# Mutations at the interface between a nanobody and beta-hydroxyacyl-ACP dehydratase

## The starting interface

The starting design was a 117-residue nanobody (VHH) modelled against a beta-hydroxyacyl-ACP dehydratase from Planctomycetota. All structures and effects on binding were computed, not measured.

Target sequence: MNDSENDRWSLHRQASTGALQLDATDLEELLPIQRDRLLIDRVLALRPGMHAIAEKAVSAGPREQQFRGREEFTFPSTHAFSAMEQLSLVIMISELPLGQTIDVPALVSIASMNVSAELVEPGLLHLNVRSTGIVDIQEVEGEVLGFEGTVSVNGEDFVTATWHMKKGKP

Starting nanobody sequence: QVQLQESGGGLVQPGGSLRLSCAASGSFVRLFPLGWYRQAPGKQRELVAAITRGGTTDYADSVKGRFTISRDNAKNTVYLQMNSLKPEDTAVYYCTAYNQLKDKLYWGQGTQVTVSS

Folding the sequences together gives this model.
């Protein structure tokens, strides 16, 4: 029981031994998000309803490198957050109840967001997102879940955030 | 690519039992509710039983108490234990997985169950 709560290492070991992984094709089939809007290349490990680790390769921007000044490569922190939001969708839909179709879970609020740096060169983003449990928020119909997550590059946190997601209605 | 492969069908006498198995392949299929549908000759496909990843089950009234659905998440396999079989249970049984967000059912090839003396 206690060993399963050393989550980060447990998820990483599961990925190494063939634990639940999803590639971009799987994510496109799983999520109601078109390929060109999908901000996650693959999920390395998924603990349904609880935790996920994922990657996103970020290459040089299309044409901004041609311009002088601020047209160099950048990857906005808002896109990094959006990638974490998409990963929270994966975590949520892995524990759907039986029944009818369900509306897509939606962002309710961002409780906190800290941006440590601007991403200014291509790299491999690492996403680490977990559920923090049910949250009671007034005026929101249905069950709300809290999440926390980080996006890092080369072992350095780039964005950290906490946010709330509303479960889809049946 | 999702693949659902059923096994365990066959011919059995009334009152007998069969156990159907379905091996699911594809990483994301482990996330979906899995289930069994059946189609008797000249009838529409109907839901027999369904089970979530967490073990919550649902059954058609016509099989409740006689059939038991179970799931082995480690093997990504779903089972249907069918007891006290009746001629009315004769059908092709299909393993299914259901993506509730897209309203999309994935189907196996089906396995024939025939209950006859």
């Amino acid at each position: 029981m206690n060993d399963s709560e050393n989550d980060r290492w447990s998820l990483h070991r599961q990925a190494s031994t063939g634990a639940l992984q999803l590639d971009a094709t799987d994510l496109e089939e799983l999520l109601p998000i078109q390929r060109d809007r999908l901000l996650i290349d693959r999920v390395l490990a998924l603990r349904p309803g609880m935790h996920a680790i994922a990657e996103k390769a970020v290459s040089a921007g299309p044409r901004e490198q041609q311009f002088r000044g601020r047209e160099e490569f950048t990857f906005p922190s808002t896109h990094a957050f959006s990638a974490m939001e998409q990963l929270s969708l994966v975590i949520m839909i892995s524990e759907l109840p039986l029944g009818q179709t369900i509306d897509v879970p939606a962002l309710v609020s961002i409780a906190s967001m800290n941006v440590s740096a601007e991403l200014v060169e291509p790299g491999l983003l690492h996403l680490n997102v977990r559920s923090t449990g049910i949250v009671d928020i007034q005026e929101v119909e249905g069950e709300v879940l809290g999440f926390e997550g980080t996006v890092s590059v080369n072992g350095e946190d780039f964005v950290t955030a906490t946010w709330h997601m509303k479960k889809g209605k049946p | 690519q999702v693949q659902l492969q059923e096994s365990g069908g066959g011919l059995v006498q009334p009152g007998g039992s069969l156990r159907l198995s379905c091996a699911a392949s594809g990483s994301f299929v482990r996330l979906f509710p899995l289930g069994w549908y059946r189609q008797a000759p000249g009838k529409q496909r109907e839901l027999v039983a369904a089970i979530t990843r967490g073990g919550t089950t649902d059954y058609a009234d016509s099989v409740k108490g006689r059939f038991t659905i179970s799931r082995d998440n480690a093997k990504n396999t779903v089972y249907l234990q069918m007891n006290s079989l009746k001629p009315e249970d004769t059908a092709v049984y299909y393993c299914t997985a259901y993506n509730q967000l897209k309203d999309k059912l994935y189907w196996g090839q089906g396995t024939q169950v025939t209950v006859s003396s």

Residues were numbered sequentially along each chain, without an antibody numbering scheme. All three binding loops of the nanobody met the target. In CDR1, Leu31 sat in a largely hydrophobic patch formed by target Leu20, Leu30, Leu46 and Ser94. In CDR2, Thr52 and Arg53 rested against target Leu98 and Pro48, respectively.

CDR3 supplied most of the polar contacts. Its Asn99, Gln100 and Lys102 hydrogen-bonded to the target backbone, Lys104 and Tyr106 engaged target Glu29, and Leu101 lay against target Pro32, Ile93 and Ile102. Each subsequent design was built from, and compared with, the best so far, termed the incumbent.

## The CDR3 backbone contacts and the CDR1 patch

In a word, the prediction for K102L in CDR3 was worse. The lysine had hydrogen-bonded to the backbone of target Glu28, Glu29 and Leu31, where a helix gives way to a loop, and the leucine variant could not be placed reliably. Exposed carbonyls at a helix end suit a positively charged donor, which probably made leucine a poor substitute.

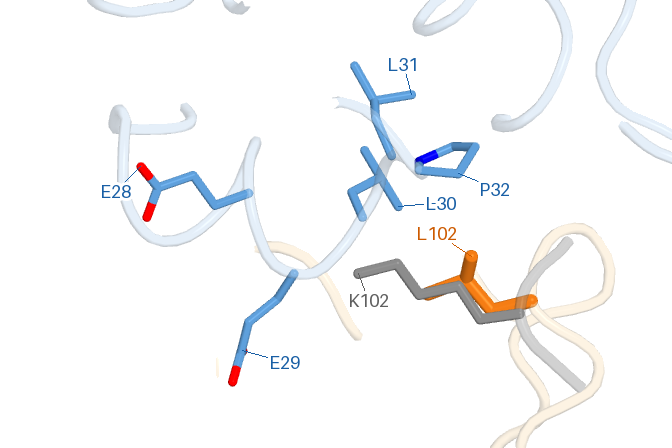
K102L beside target Glu28, Glu29 and Leu31, with the old side chain in gray, the new one in orange and target residues in blue. In every panel, a dashed line is a polar contact in that particular model; some don't hold up in repeat predictions, and the text doesn't count them.

Predicted binding under L31A in CDR1 was impaired. The leucine had reached target Leu20, Leu30, Leu46 and Ser94, whereas the alanine design had no dependable binding geometry. A methyl group was presumably too small to cover this patch.

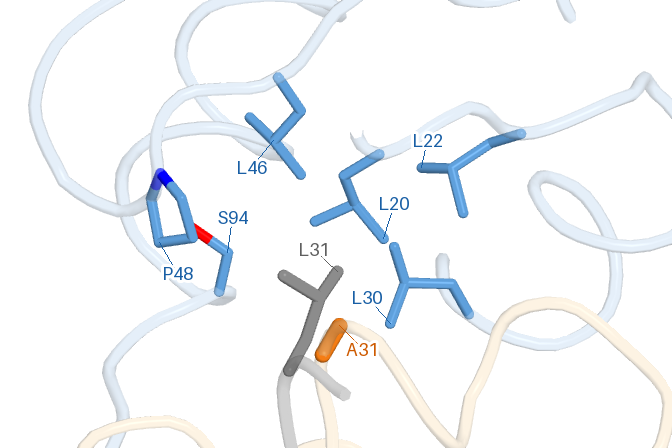
L31A among target Leu20, Leu30, Leu46 and Ser94.

For L31W, at the same position, the computed consequence was that binding worsened greatly. No trustworthy pose emerged to show its contacts. Although hydrophobic, the indole ring may have been too bulky for the space that leucine had occupied.

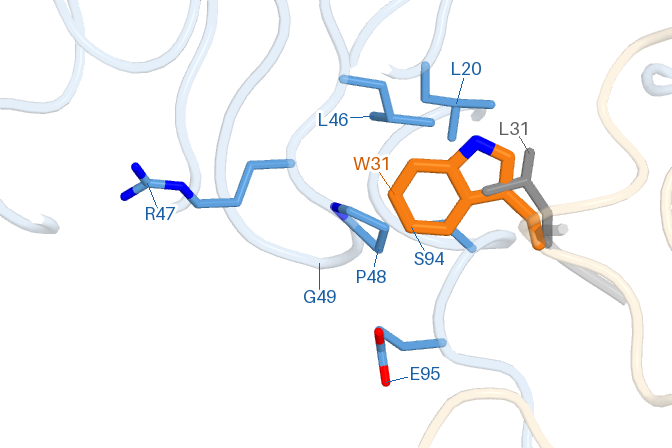
L31W laid onto the earlier design's pose, near target Leu20, Leu46, Pro48 and Ser94.

The predicted consequence of S27L/L101I, in CDR1 and CDR3, was weakened binding. Binder Ser27 had hydrogen-bonded to the backbone of target Gln21, and binder Leu101 had fitted against target Pro32, Ile93 and Ile102. The variant's placement was uncertain, and either the missing hydroxyl or the altered branching at position 101 could have been responsible.

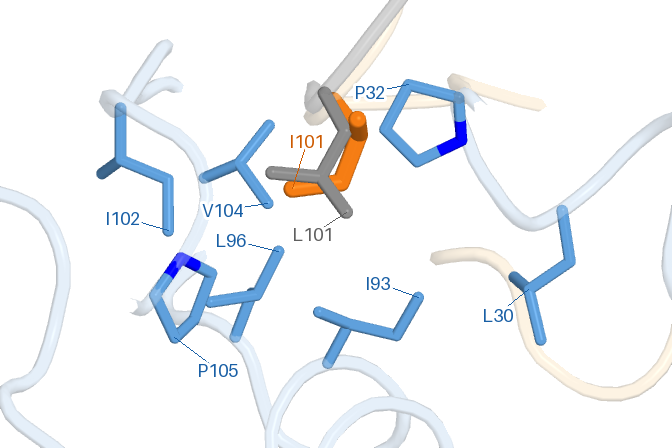
L101I near target Pro32, Ile93, Leu96 and Ile102.

Against the target, the L31V variant was predicted to be about as good a binder as the incumbent. Valine kept target Leu30 and Ser94 but no longer reached Leu20 or Leu46, while binder Ala50 gained contact with target Leu98. Together with the alanine and tryptophan results, this suggested that the patch preferred a medium-sized aliphatic side chain. The starting design remained the incumbent.

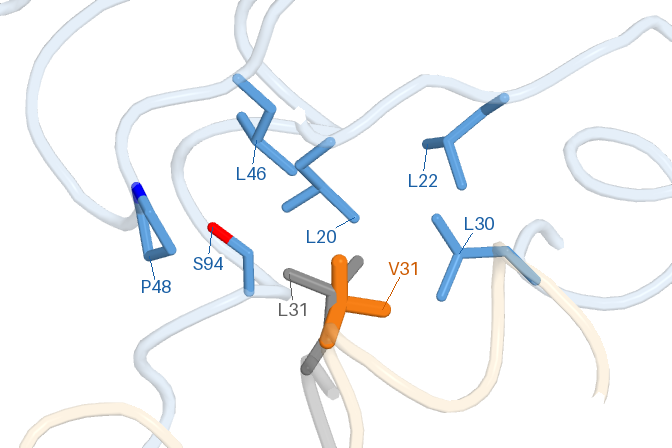
L31V among target Leu20, Leu30, Leu46 and Ser94.

## Along the target loop from Leu96 to Ile102

In short, the prediction for S27I/Q100I was far worse. Binder Gln100 in CDR3 had lain against target Leu96 and hydrogen-bonded to the backbone of target Pro97, Gly99 and Gln100. Isoleucine can reproduce neither those side-chain bonds nor that of binder Ser27, and no reliable complex was obtained. The effects of the two mutations could not be separated.

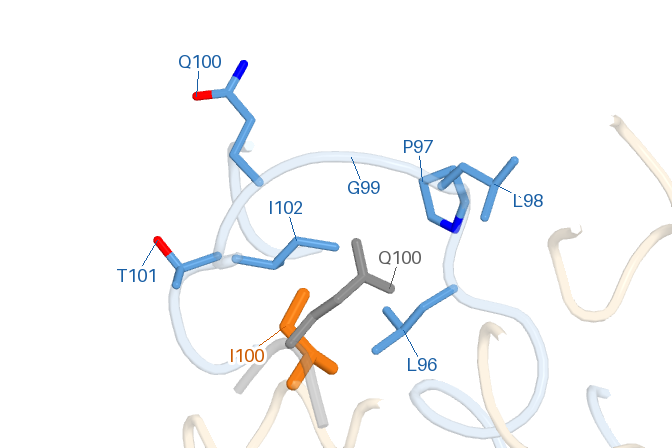
Q100I laid onto the earlier design's pose, beside target Leu96 through Ile102.

Modelled binding under Y98L/Q100L, both in CDR3, was severely impaired. Binder Tyr98 had only grazed target Gly99, Gln100 and Thr101, and the variant lacked a well-defined pose. Both designs that removed the amide of binder Gln100 thus fared badly, consistent with a need for polar bonds to this loop, although neither isolated that mutation.

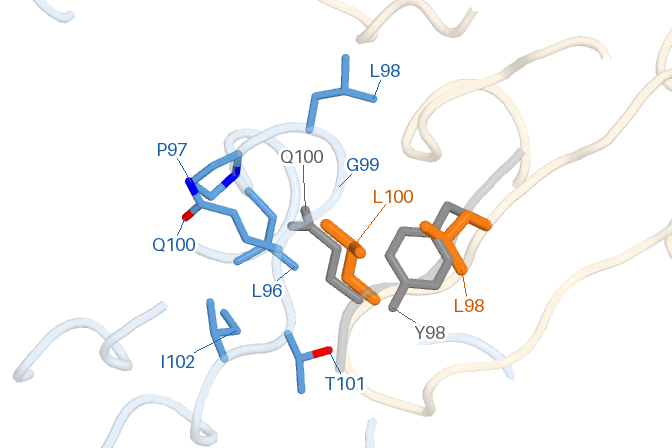
Y98L/Q100L alongside target Leu96 through Ile102.

With D58G in CDR2, the computed result was that binding held about level. The aspartate had made only glancing contact with target Leu98, and glycine made no persistent contact. The position appeared peripheral, and the mutation was not carried forward.

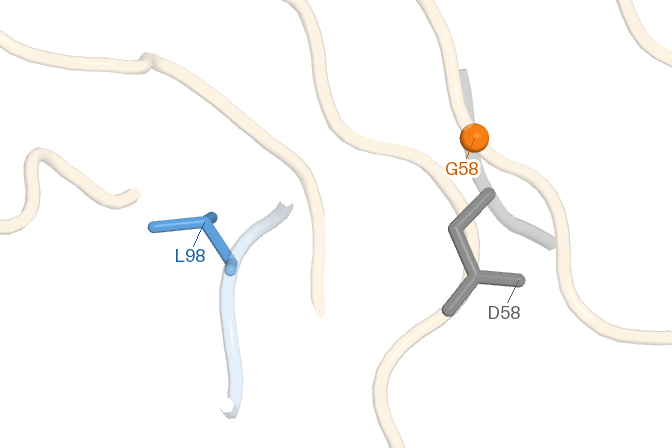
D58G near target Leu98.

The predicted consequence of D103W in CDR3 was greatly strengthened binding, and this design became the incumbent. Tryptophan kept the aspartate's contact with target Thr101 and added a hydrogen bond to the backbone of target Ile102. In CDR1, Leu31 gained target Pro48 and Ile93, and Phe32 also reached Ile93.

Some contacts were given up: the bonds from binder Ser27 to the target Gln21 backbone and from binder Gln100 to the target Gln100 backbone, and the packing of binder Leu101 against target Ile102. The net gain could have come from the new bond, from closer seating of CDR1, or from removing a negative charge near an acidic target surface.

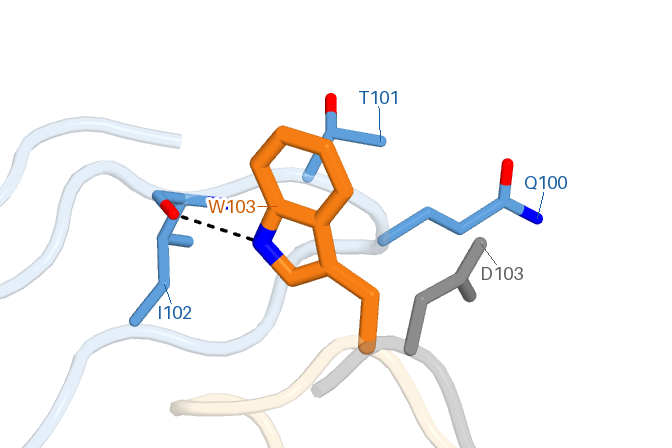
D103W beside target Gln100, Thr101 and Ile102.

## CDR1 and CDR2 near target Leu20 and Pro48

The R53Q variant, altered in CDR2, was predicted to be a worse binder than the incumbent. Arginine had lain against target Pro48 and Ser94, whereas glutamine retained only Ser94. Binder Leu31 also lost target Ile93 and Ser94, and binder Ser27 lost the hydrogen bond it made to target Asp26 in the incumbent. Contact with Pro48 may therefore have helped to seat the neighbouring CDR1.

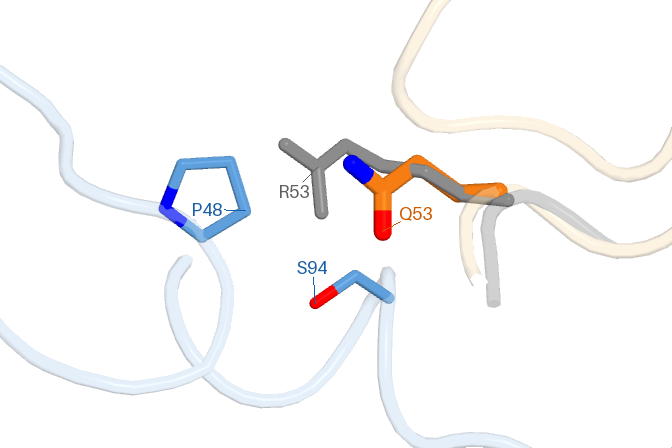
R53Q with target Pro48 and Ser94.

Summed up briefly, S27A in CDR1 was computed to be far worse. Alanine could not form the serine's hydrogen bond to target Asp26 and merely brushed target Gln21, Leu22 and Asp26. Binder Leu31 lost target Pro48 and Ile93, and binder Phe32 lost Ile93, although binder Gln100 regained its bond to the target Gln100 backbone. The small hydroxyl seemed to hold CDR1 in position for its hydrophobic packing.

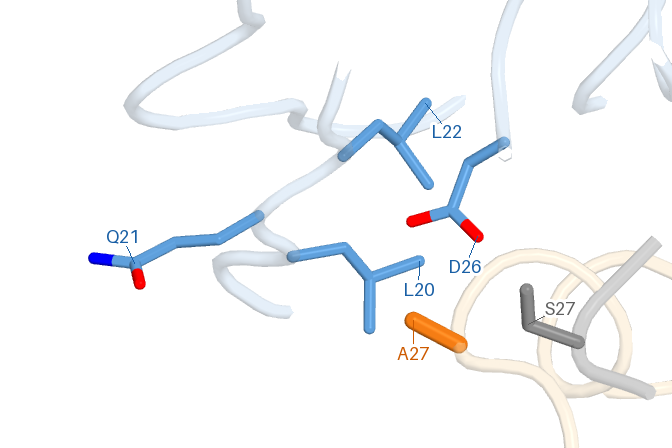
S27A near target Gln21, Leu22 and Asp26.

Predicted binding under R30P in CDR1 was improved, and the mutation joined D103W in the incumbent. Proline rested against target Leu20 as arginine had, and binder Leu31 lost target Ser94, so the contacts did not explain the gain. Proline restricts backbone motion and may have favored the bound shape of the loop.

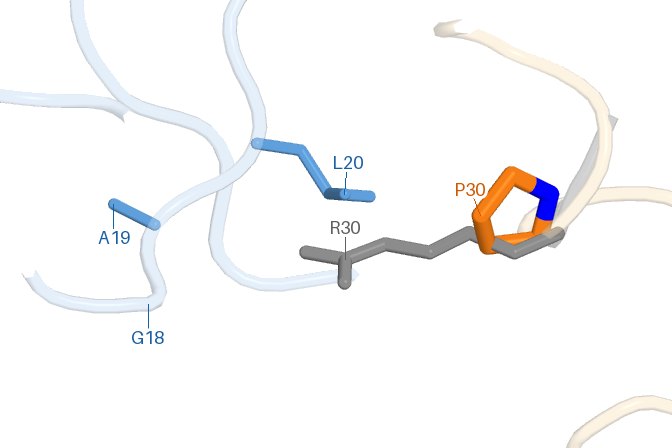
R30P beside target Gly18, Ala19 and Leu20.

## Around target Glu29, Leu30, Ile93 and Ser94

For N99E/K102I in CDR3, the modelled consequence was that binding worsened sharply. Binder Asn99 had hydrogen-bonded to the backbone of target Glu29 and Leu30. Binder Lys102 had bonded to that of target Glu28 and Glu29 while lying along target Glu29, Leu31 and Pro32. The variant could not be positioned with confidence. Together the mutations removed donors and introduced a carboxylate near acidic residues, either of which could have been costly.

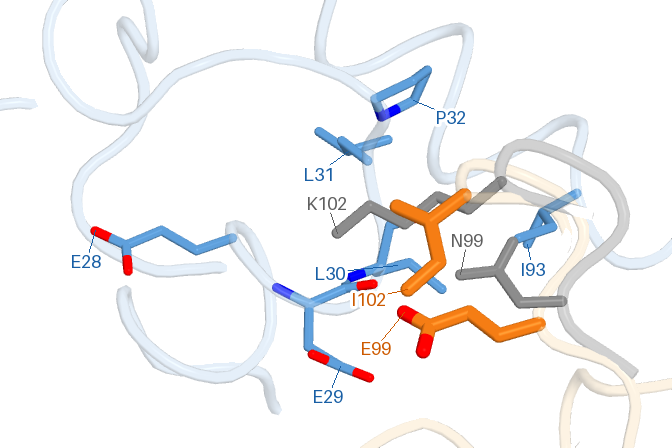
N99E/K102I laid onto the earlier design's pose, near target Glu28 through Pro32 and Ile93.

The computed consequence of Y98N/K102N, also in CDR3, was greatly weakened binding. In the incumbent, binder Tyr98 had contacted target Gln100 and hydrogen-bonded to its backbone, but asparagine only skimmed target Gly99. Binder Asn102 kept the bond to the target Glu29 backbone and the contact with Pro32, yet lost the Glu28 bond and the packing against target Glu29 and Leu31. Asparagine may have been too short at either position or both.

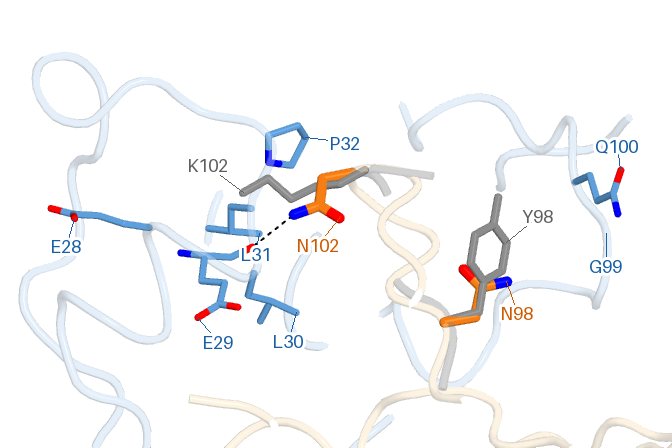
Y98N/K102N with target Glu28 through Pro32, Gly99 and Gln100.

Against the target, the F32L/W103N variant was predicted to be a better binder than the incumbent, which it replaced. In CDR1, Leu32 kept the phenylalanine's contact with target Ile93 but not with Leu30. In CDR3, Asn103 made no lasting contact, giving up the tryptophan's interactions with target Thr101 and Ile102. Binder Leu31 also lost target Leu30, and binder Tyr98 no longer lay against target Gln100.

These losses did not account for the improvement, and neither mutation could be credited alone. Because tryptophan proved dispensable here, the earlier gain from D103W may have owed more to removing aspartate than to adding the ring.

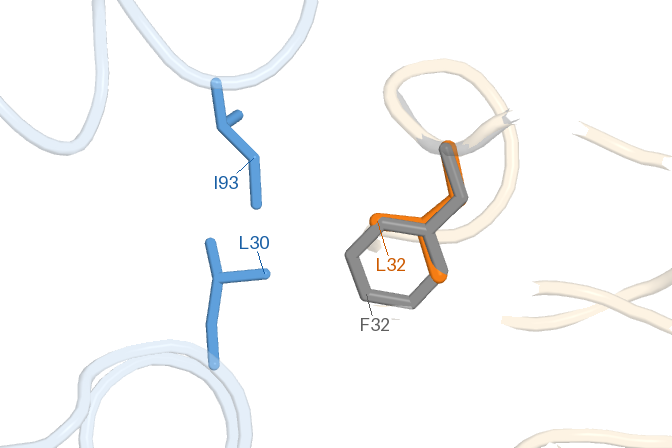
F32L beside target Leu30 and Ile93.

Put briefly, the prediction for Y98H/N99Y in CDR3 was far worse. Histidine hydrogen-bonded to the backbone of target Gly99, which the old tyrosine had scarcely reached. Binder Tyr99 kept the bond to the target Leu30 backbone and packed against Leu30 and Leu96, but lost the Glu29 bond.

Elsewhere, binder Leu31 traded target Ile93 for Ser94, binder Pro33 gained target Leu96, and binder Gln100 gained target Gln100. In CDR2, Ala50 lost target Leu98 and Arg53 lost target Ser94. The bulky ring at position 99 may have displaced the nanobody despite the new contacts, though it was not tested alone.

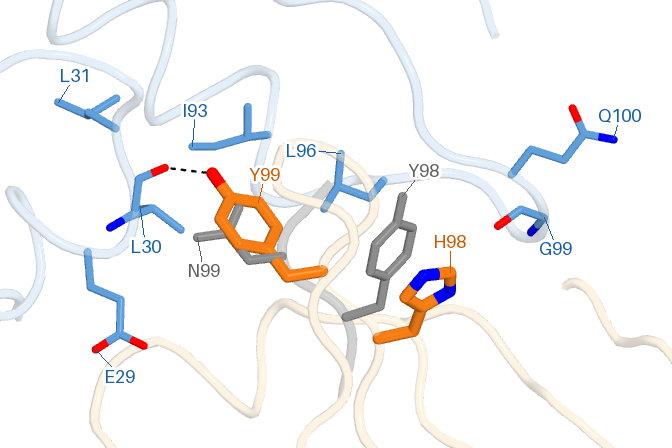
Y98H/N99Y near target Glu29, Leu30, Leu96 and Gly99.

Predicted binding under R53H in CDR2 was essentially preserved, and the incumbent stood. Like arginine, histidine contacted both target Pro48 and Ser94. Since histidine is mostly neutral and glutamine had lost Pro48, spanning both residues appeared to matter more than carrying a positive charge.

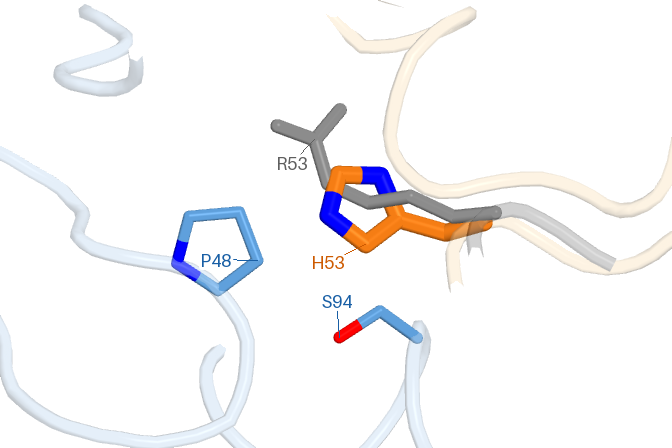
R53H with target Pro48 and Ser94.

With K102R in CDR3, the computed result was that binding roughly held, so lysine was retained. Arginine kept the hydrogen bonds to the backbone of target Glu28 and Glu29 and the contacts with target Leu31 and Pro32, while its other packing moved from Glu29 to Leu30. Either long, cationic donor seemed to suit this helix end.

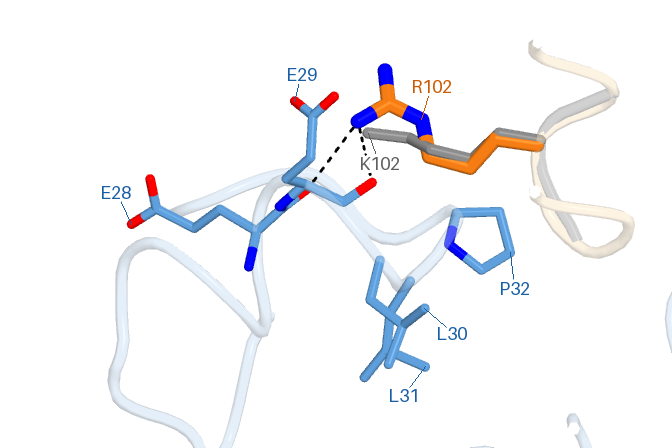
K102R beside target Glu28 through Pro32.

## The complete interface

The best design overall carried R30P/F32L/D103N relative to the start. It was predicted to bind far better than the starting design, and its interface was modelled with confidence.

Final nanobody sequence: QVQLQESGGGLVQPGGSLRLSCAASGSFVPLLPLGWYRQAPGKQRELVAAITRGGTTDYADSVKGRFTISRDNAKNTVYLQMNSLKPEDTAVYYCTAYNQLKNKLYWGQGTQVTVSS

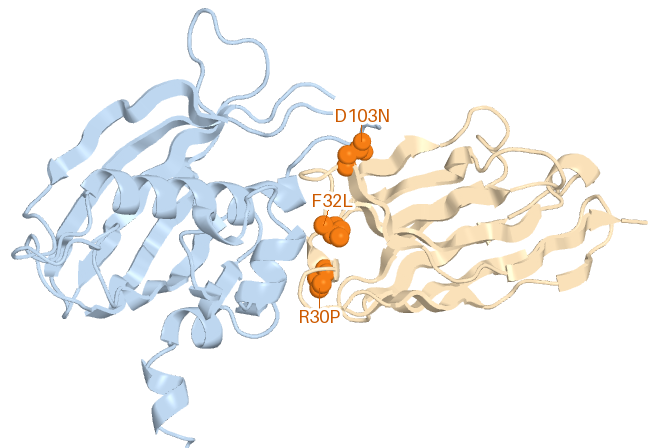
The whole final complex, with the target in pale blue, the binder in pale orange and the side chains that differ from the start as orange spheres.

The predictions favored a binder that combined hydrogen-bond donors with moderately sized hydrophobic groups. At the acidic helix end around target Glu29, they favored binder Asn99 and a long cation, lysine or arginine, at position 102. Binder Lys104 and Tyr106 also engaged that glutamate but were never varied. Binder Gln100 bonded to the target loop backbone at Pro97, and binder Leu101 covered target Pro32, Ile93, Leu96 and Pro105. The evidence for positions 99 to 101 came only from paired mutations.

In CDR1, the predictions favored a hydroxyl at position 27 for target Asp26, proline at 30, and leucine or valine at 31 for the hydrophobic patch. Leucine at 32 was favored in combination with asparagine at 103, and position 53 was best served by a side chain reaching both target Pro48 and Ser94. The predictions argued against replacing the polar anchors with aliphatic residues, placing a very small or very large residue at 31, and keeping aspartate at 103. More tentatively, they disfavored an acidic or bulky residue at 99.